Student: The target is the UPF0303 protein lp_3613 from Lactobacillaceae, possibly one domain of it. Its sequence: MMIDQNKIIGQEKNALLTHFNLDDVDKLVISLKKIGRENFDKVCILIKINKRIVFFHAGTQTTNENNLWIHKKANVVDKFDHSSLFEKAIYEENPDKFYINNGLSRRDYAIVGGGFPIGLESTGIIGSLIVSGLTDTEDHDLAYQALIDIQSQQS
The starting binder is a nanobody, numbered sequentially along the chain: QVQLQESGGGLVQAGGSLRLSCTYSGQTSGILALGWFRQAPGKERETVATILRIGDSTQYADAVKGRFTISRDNAKDTVYLEMNSLKPEDTAVYYCASETLTKDGDTYYNWGQGTQVTVSS

Predicted complex (target, then binder):
Amino acid sequence: MMIDQNKIIGQEKNALLTHFNLDDVDKLVISLKKIGRENFDKVCILIKINKRIVFFHAGTQTTNENNLWIHKKANVVDKFDHSSLFEKAIYEENPDKFYINNGLSRRDYAIVGGGFPIGLESTGIIGSLIVSGLTDTEDHDLAYQALIDIQSQQS
Amino acid sequence: QVQLQESGGGLVQAGGSLRLSCTYSGQTSGILALGWFRQAPGKERETVATILRIGDSTQYADAVKGRFTISRDNAKDTVYLEMNSLKPEDTAVYYCASETLTKDGDTYYNWGQGTQVTVSS
């Protein structure tokens, strides 16, 4: 299945917020719980503001492996300012080129869906939301839908 | 608003099979779950099967467990109900519905117009 790059970049633009401070982290977590339902127990979630970890959740059905994947996805978002699914889509035909062309290791980076940039309309990318534990497209969609949900509350 | 359109209903013999489809469109980003419901004449509408938008979680009414399967295809914005081993008591209008977020964080259901399923003895 070919991943639609234009859809993903559109989602990243659609998810831009007017603001995102520490109080908004609580709102995002509430949204992730509401949208994820029982899947909230199956995922790890990492939220960063300016590369500072401001929230971490280890679902009761997750293991340390999920923690390792979450950091690899975070490294992609932090380095490229795009979702990890977008980077997967760019390199879908030959994933090895992501690592070779950028001089990166699979030990530290994973182009697998679930990493999503947190951006502000007036500032640009200021953080990241990372989900790990479902399929990569489901991890991506949970992150996206939660950001859209809190965005709708800012209007 | 989410718009839902069912198809695939019809007349089938007891023991037979039928596949219902429901396409959804509009402001679909707020959908949390999709489902099939049914209403027989003179009875209240009842849940048949539900599926979360995210994850593989499904739920089924006891009367249909093991015979019906709900599934979704997010690429086609479509949810399906595979109905096997059909019985006359499965005769009803089948409705597709979405559980959708409001701006206030509450949820509500959007409903399709329904498709008739008739199972003859």
How does it sit?

Tutor: Mostly on target helices, using all three CDRs. In CDR1, Leu32 lies against target Ile35 and Arg37. In CDR2, Leu52 covers target Arg37 and Glu38, Ile54 rests on target Leu142 while its backbone hydrogen-bonds target Asn39, and the Gly55 backbone bonds target Glu138. Arg53 forms a salt bridge with target Asp141, as framework Arg72 does with target Glu138. Ser57 hydrogen-bonds target Glu38. In CDR3, Glu99 pairs with target Arg37, and Leu101 contacts target Lys34. All of this is computed, not measured: a structure prediction model supplies the poses, and its confidence in the interface is our only guide to what each sequence change does.

Student: First variant: A33T with I54Y. Ala33 only grazes target Arg37, while Ile54 has the contacts you described. Quick question: does the pair make the binder bind better?

Tutor: No, it is predicted to bind much worse, so the template stays as it was. The model finds no pose it trusts, so there are no new contacts to read. Tyr is bulkier and more polar than Ile, which may suit this greasy spot poorly, but A33T could share the blame.

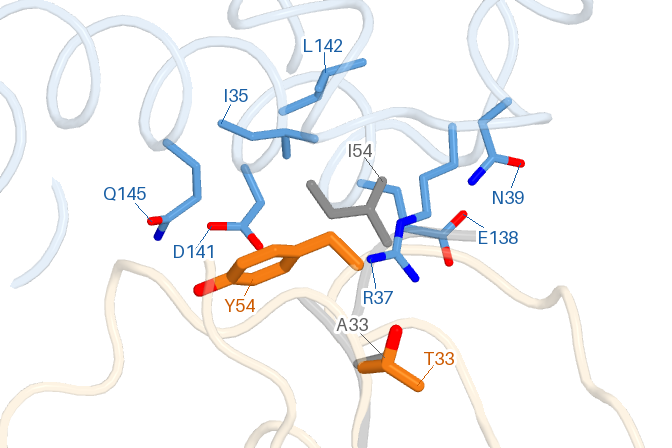
I54Y and A33T, old side chains gray and new ones orange, laid onto the earlier design's pose near the target's Ile35, Arg37, Asn39, Glu138, Asp141, Leu142 and Gln145 in blue. In every panel, a dashed line is a polar contact in that particular model; a bond that most other predictions lack is treated as absent in the text.

Student: Next, G30R with Y109W. Gly30 has slight contact with target Gln145, and Tyr109 has no steady target contact. How would you classify this variant: affinity-enhancing, affinity-reducing or neutral?

Tutor: Affinity-enhancing, by prediction, and both substitutions enter the template. Arg30 now lightly reaches target Gln145, Ile148 and Ser152, while Trp109 still has no steady contact. Arg's longer side chain may help, but the pair was tested together. Elsewhere, Ile54 adds contact with target Asp141, and the backbones of Lys103 and Gly105 bond target Ser152 and Lys34.

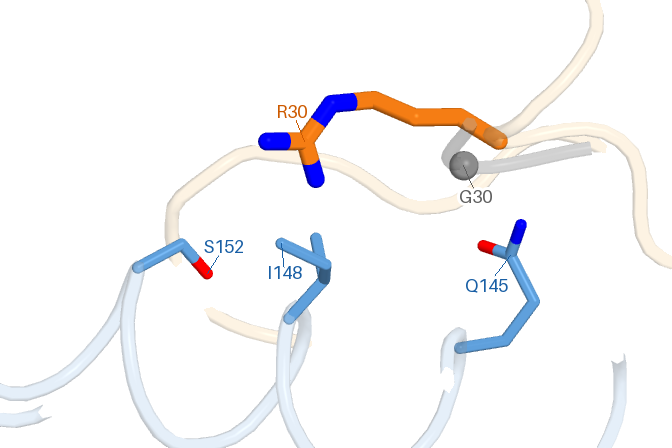
G30R beside the target's Gln145, Ile148 and Ser152.

Student: Now D56G with T107S. Asp56 sits near target Glu138, which has the same charge, and Thr107 touches nothing steadily. Is this likely to be harmful?

Tutor: Yes, likely harmful: predicted binding is worse, and the template is kept. That may surprise you, since removing a like charge sounds helpful. Neither new residue makes steady contact, yet Arg30 gains a salt bridge with target Asp149 and Arg53 regains contact with target Gln145. The contacts don't explain the loss.

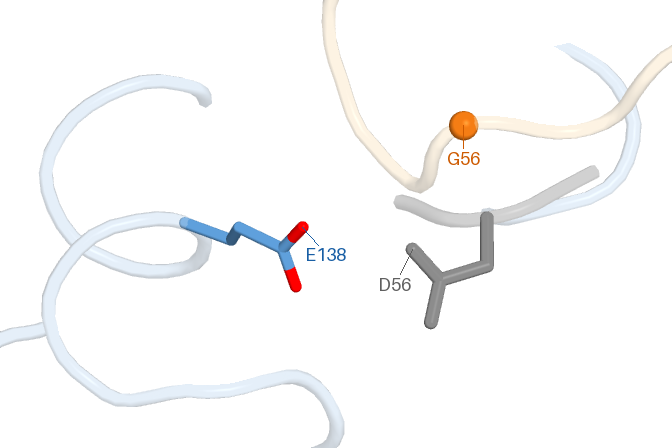
D56G beside the target's Glu138.

Student: Next is I54V with D104N. Ile54 now covers target Glu138, Asp141 and Leu142 and keeps its backbone bond to target Asn39. Asp104 merely brushes target Gln153. Does this undermine what the template already does well?

Tutor: Yes, it is predicted to undermine it badly, and the template stands. The model no longer settles on a reliable pose. Val is slightly smaller than Ile, so it may fill the site less well, but D104N also removes a charge, and the two effects can't be separated.

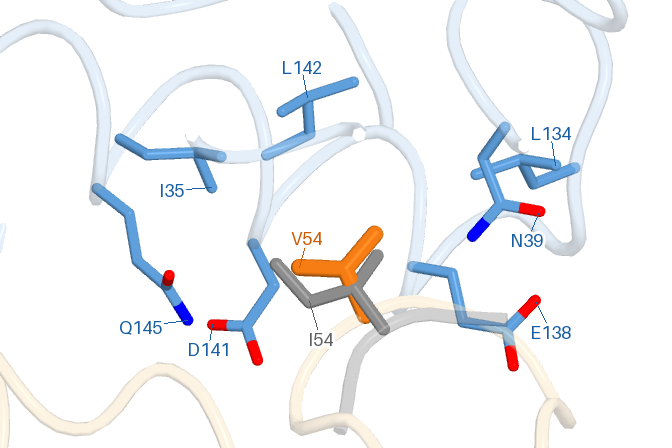
I54V beside the target's Ile35, Asn39, Leu134, Glu138, Asp141, Leu142 and Gln145.

Student: What about L52I with I54A? Leu52 rests on target Arg37 and Glu38, and Ile54 is as before. Could I trouble you to say whether that gives a better or a worse binder?

Tutor: A much worse one, according to the model, so nothing is carried forward. Again no dependable pose emerges. Ala offers far less greasy surface than Ile, a likely part of the problem, though Leu52 changed shape at the same time.

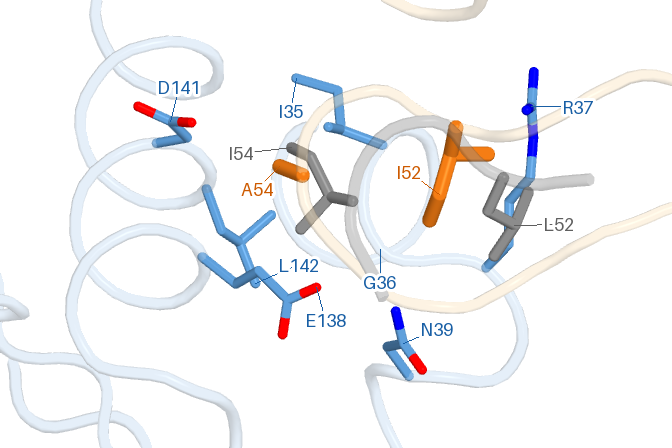
I54A and L52I beside the target's Ile35, Gly36, Arg37, Asn39, Glu138, Asp141 and Leu142.

Student: Assume L52F and G55P are introduced. Leu52 has those same contacts, and the Gly55 backbone bonds target Glu138. Is binding predicted to drop?

Tutor: Yes, it's predicted to drop sharply, and the template is unchanged. The model can't place this variant with confidence. Phe is larger than Leu, and Pro is far stiffer than Gly, so either could disturb this tight stretch of CDR2.

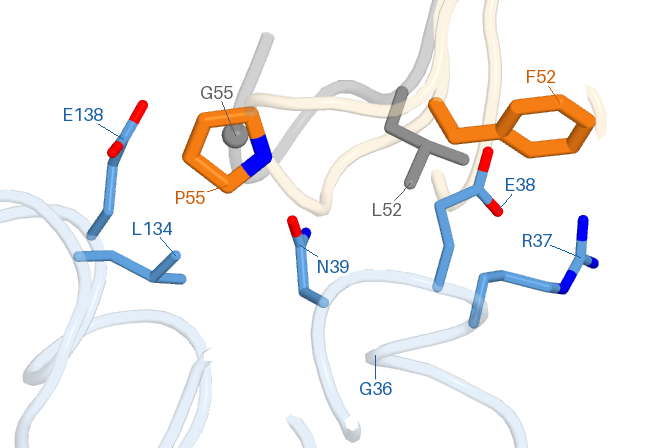
L52F and G55P, laid onto the earlier design's pose near the target's Gly36, Arg37, Glu38, Asn39, Leu134 and Glu138.

Student: Next, R30L with Y108K. Arg30 has only light contact with target Gln145, Ile148 and Ser152, and Tyr108 has no steady contact. Quick question: does binding improve?

Tutor: Yes, predicted binding goes up, and the template now carries Leu30 and Lys108. Leu30 lightly touches target Gln145 and Ile148, and Lys108 touches nothing steadily. The gains lie elsewhere, mostly around target Gln145: a bond from the Ile31 backbone, another from Arg53, and contact from Leu101. Lys103 loses its bond to target Ser152. The direct contacts don't show which substitution matters.

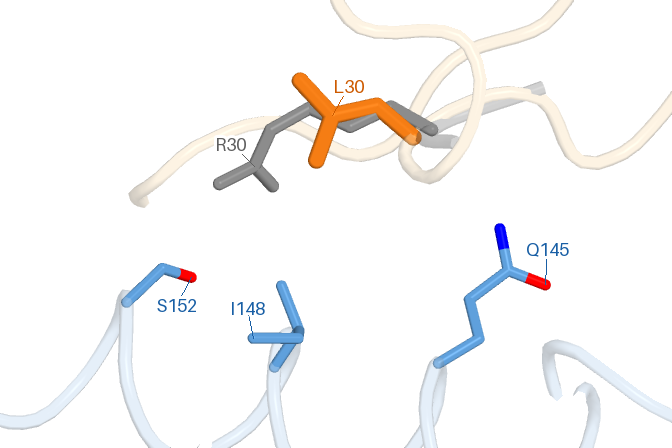
R30L beside the target's Gln145, Ile148 and Ser152.

Student: Now S29I with L30R, which restores Arg30. The Ser29 backbone bonds target Gln145, and Leu30 has the light contacts you just gave. Enhancing, reducing or neutral?

Tutor: Affinity-enhancing, again as a prediction, and both join the template. Ile29 keeps the backbone bond and now lies against target Tyr144 and Gln145. Arg30 lightly meets target Gln145 and Ser152. The added greasy contact from Ile29 is a plausible reason, though Arg30 arrived with it.

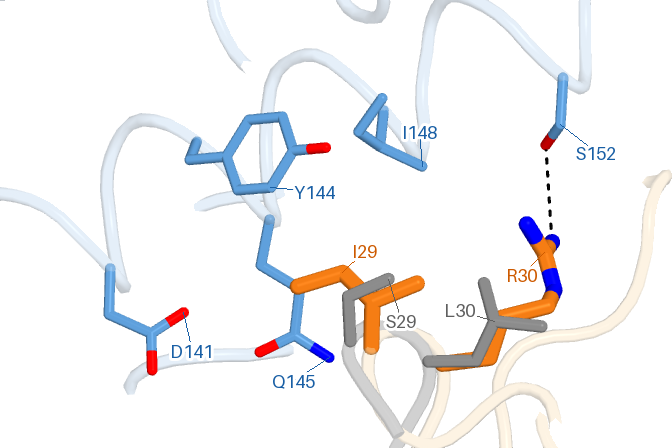
S29I and L30R beside the target's Asp141, Tyr144, Gln145, Ile148 and Ser152.

Student: I54V returns, this time with L101I. Ile54 is unchanged, and Leu101 lies against target Lys34, Ile35, Gln145 and Asp149. Is that likely to be harmful?

Tutor: Yes, likely very harmful, so the template holds. This time the pose survives, which is informative. Val54 keeps its backbone bond but loses target Leu142, and Ile101 loses target Gln145. Contacts from Ser57 and Gln59 to target Glu38 also weaken. Small losses of greasy contact may add up here.

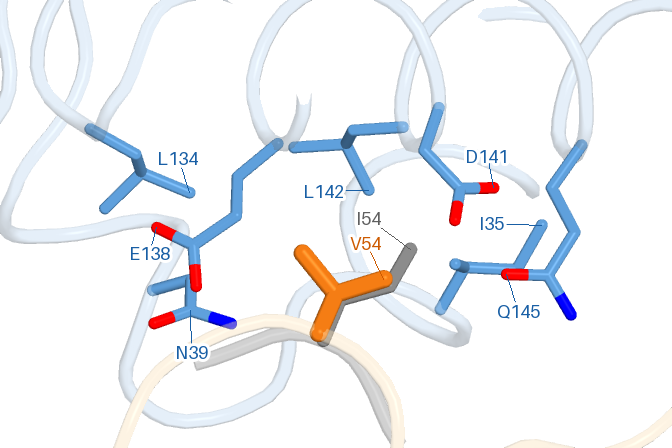
I54V beside the target's Ile35, Asn39, Leu134, Glu138, Asp141, Leu142 and Gln145.

Student: Next, R30L with L52N. Arg30 grazes target Gln145 and Ser152, and Leu52 covers target Arg37. Does this undermine the template's strengths?

Tutor: Yes, severely, by prediction, and the template stays. The binder moves to a different pose, where Leu30 lies on target Ile90 and Asn52 hydrogen-bonds target Asn102. Swapping greasy Leu52 for a polar residue may weaken its hold on the original site, but R30L is there too.

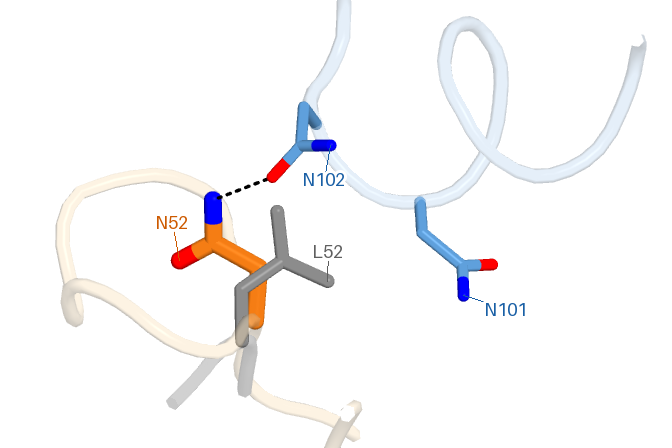
L52N, with the old binder laid onto the new pose, near the target's Asn101 and Asn102.

Student: Then S57G with D104T. Ser57 hydrogen-bonds target Glu38 and rests against it; Asp104 brushes target Gln153. Is the result a better or a worse binder?

Tutor: Neither; it is predicted to stay comparable, and the template is kept. Gly57 has only slight contact with target Glu38, and Gln59 loses its bond there. Thr104 still brushes target Gln153, while Ile29 gains contact with target Ile148. That gain may offset the losses.

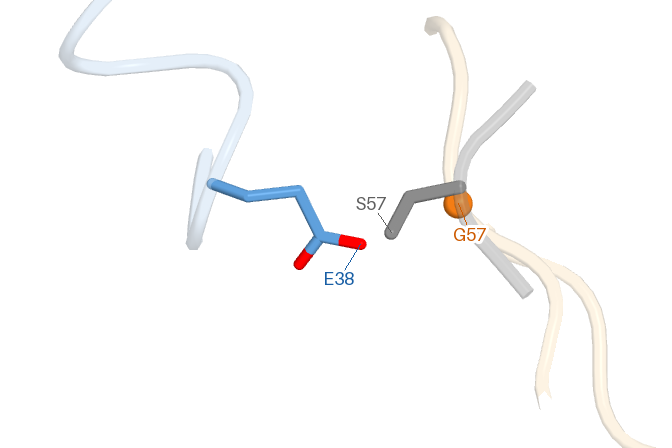
S57G beside the target's Glu38.

Student: Suppose S57G comes with D106E instead. Ser57 is as before, and Asp106 only just meets target Lys34. Is binding predicted to drop?

Tutor: No, it's predicted to stay about level, with no change of template. Gly57 again keeps only slight contact, Gln59 again loses its bond to target Glu38, and Ile29 again gains target Ile148. Glu106 has no steady contact. Ser57's hydrogen bond looks dispensable in both pairings.

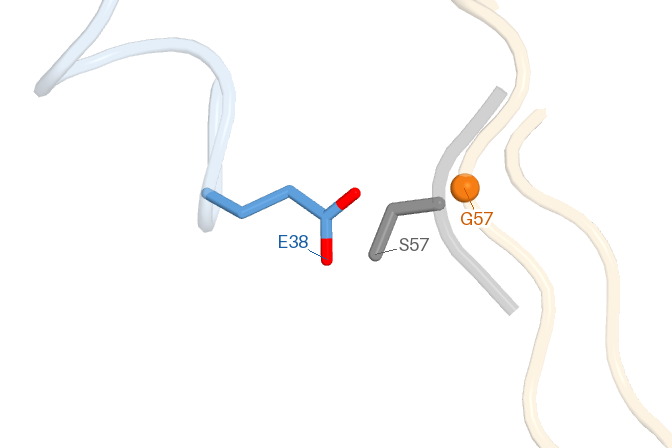
S57G beside the target's Glu38.

Student: Now I29S with R30G, which puts both starting residues back. Ile29 lies against target Tyr144 and Gln145 and bonds the latter through its backbone; Arg30 has light contacts. Quick question: better binding?

Tutor: No, it is predicted to bind far worse, so Ile29 and Arg30 remain. Ser29 keeps only the backbone bond, and Gly30 grazes target Gln145. Ile31, Arg53 and Leu101 all lose their contacts with target Gln145. Losing Ile29's greasy side chain probably contributes, but Arg30 went too.

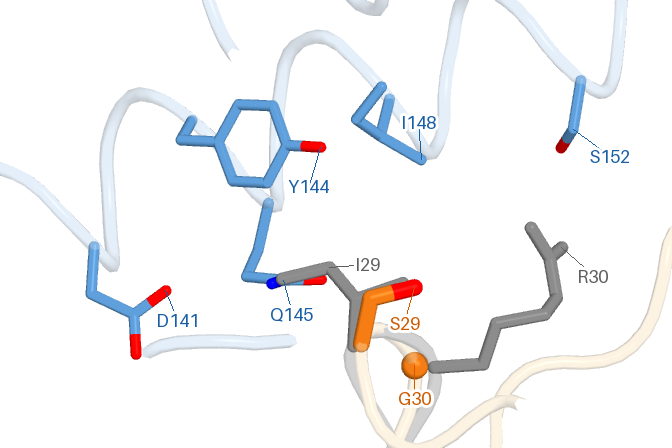
I29S and R30G beside the target's Asp141, Tyr144, Gln145, Ile148 and Ser152.

Student: How would you classify I54R with L101N? Ile54 covers target Glu138, Asp141 and Leu142, and Leu101 covers target Lys34, Ile35, Gln145 and Asp149.

Tutor: Strongly affinity-reducing, by prediction; the template stands. No trustworthy pose remains. Two greasy residues become one charged and one polar, which probably suits their greasy neighbors poorly, despite the acidic residues near position 54.

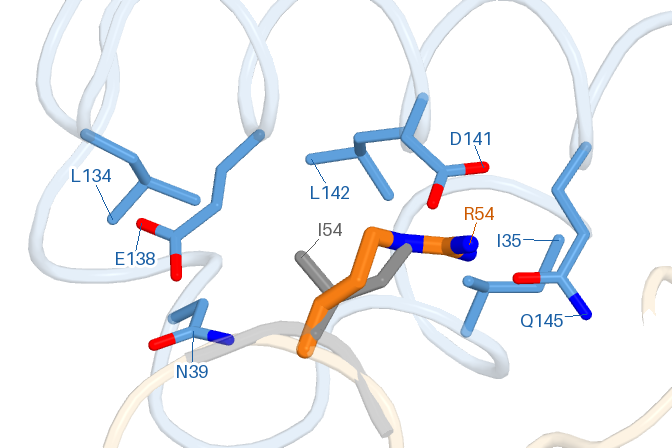
I54R, laid onto the earlier design's pose near the target's Ile35, Asn39, Leu134, Glu138, Asp141, Leu142 and Gln145.

Student: Next, E99R with L101Y. Glu99 forms a salt bridge with target Arg37, and Leu101 is as before. Likely harmful?

Tutor: Yes, likely very harmful, and the template is unchanged. The model gives no reliable pose. Arg99 would set positive charge against positive target Arg37, a likely cause of trouble, though bulkier Tyr101 may add to it.

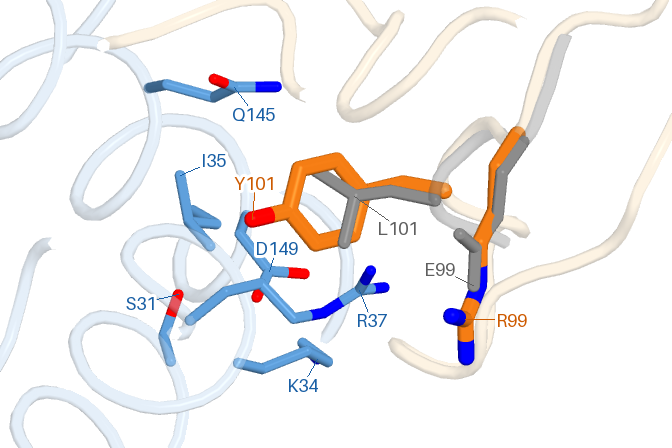
L101Y and E99R, laid onto the earlier design's pose near the target's Ser31, Lys34, Ile35, Arg37, Gln145 and Asp149.

Student: And I29L with R53Y? Ile29 is as before; Arg53 has its salt bridge with target Asp141 and a hydrogen bond to target Gln145. Does this undermine the template?

Tutor: Yes, it is predicted to undermine it badly, so neither is kept. Leu29 holds target Tyr144 and the backbone bond but loses its side-chain contact with target Gln145. Tyr53 only skims that residue, and its lack of charge, which ends the salt bridge, is a likely factor. Ile31 and Leu101 also lose target Gln145, and Gln59 loses target Glu38.

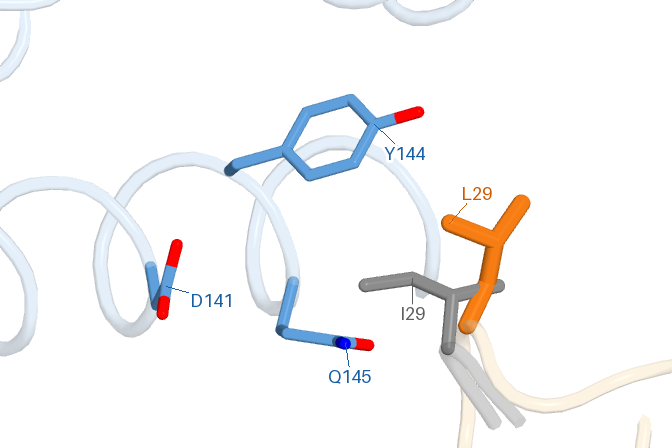
I29L beside the target's Asp141, Tyr144 and Gln145.

Student: So which design comes out on top?

Tutor: The template as it now stands, with S29I, G30R, Y108K and Y109W relative to the start. It is predicted to be far better than the starting design, though the model is only moderately confident in its interface.
Best design: QVQLQESGGGLVQAGGSLRLSCTYSGQTIRILALGWFRQAPGKERETVATILRIGDSTQYADAVKGRFTISRDNAKDTVYLEMNSLKPEDTAVYYCASETLTKDGDTKWNWGQGTQVTVSS

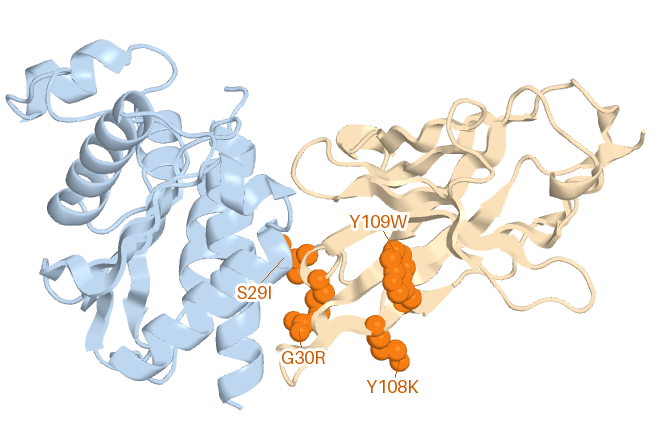
The whole final complex, target pale blue and binder pale orange, with the side chains that differ from the start as orange spheres.

Student: What does this target want from a binder, then?

Tutor: The predictions favor a greasy core flanked by matched charges. Position 54 wants Ile: Val, Ala, Tyr and Arg all fare far worse, though always alongside another substitution. Leu is favored at 52 and 101 with the same caveat, since every replacement tried there comes in a losing pair. At 29, Ile looks better than Ser or Leu, against target Tyr144 and Gln145, but it too was never tested alone.

For charge, keep Arg53 facing target Asp141 and Glu99 facing target Arg37; avoid reversing the charge at 99. Keep Gly55, whose backbone bonds target Glu138, and be wary of Pro there. Asp56 is best left alone, for reasons the contacts don't reveal. Position 57 is forgiving, as Gly does about as well as Ser in two pairings. Position 30 is unsettled: Arg and Leu each appear in improved variants, and the contacts there are always light. Nor can we say what Lys108 or Trp109 adds. Testing these substitutions singly would be the way to find out.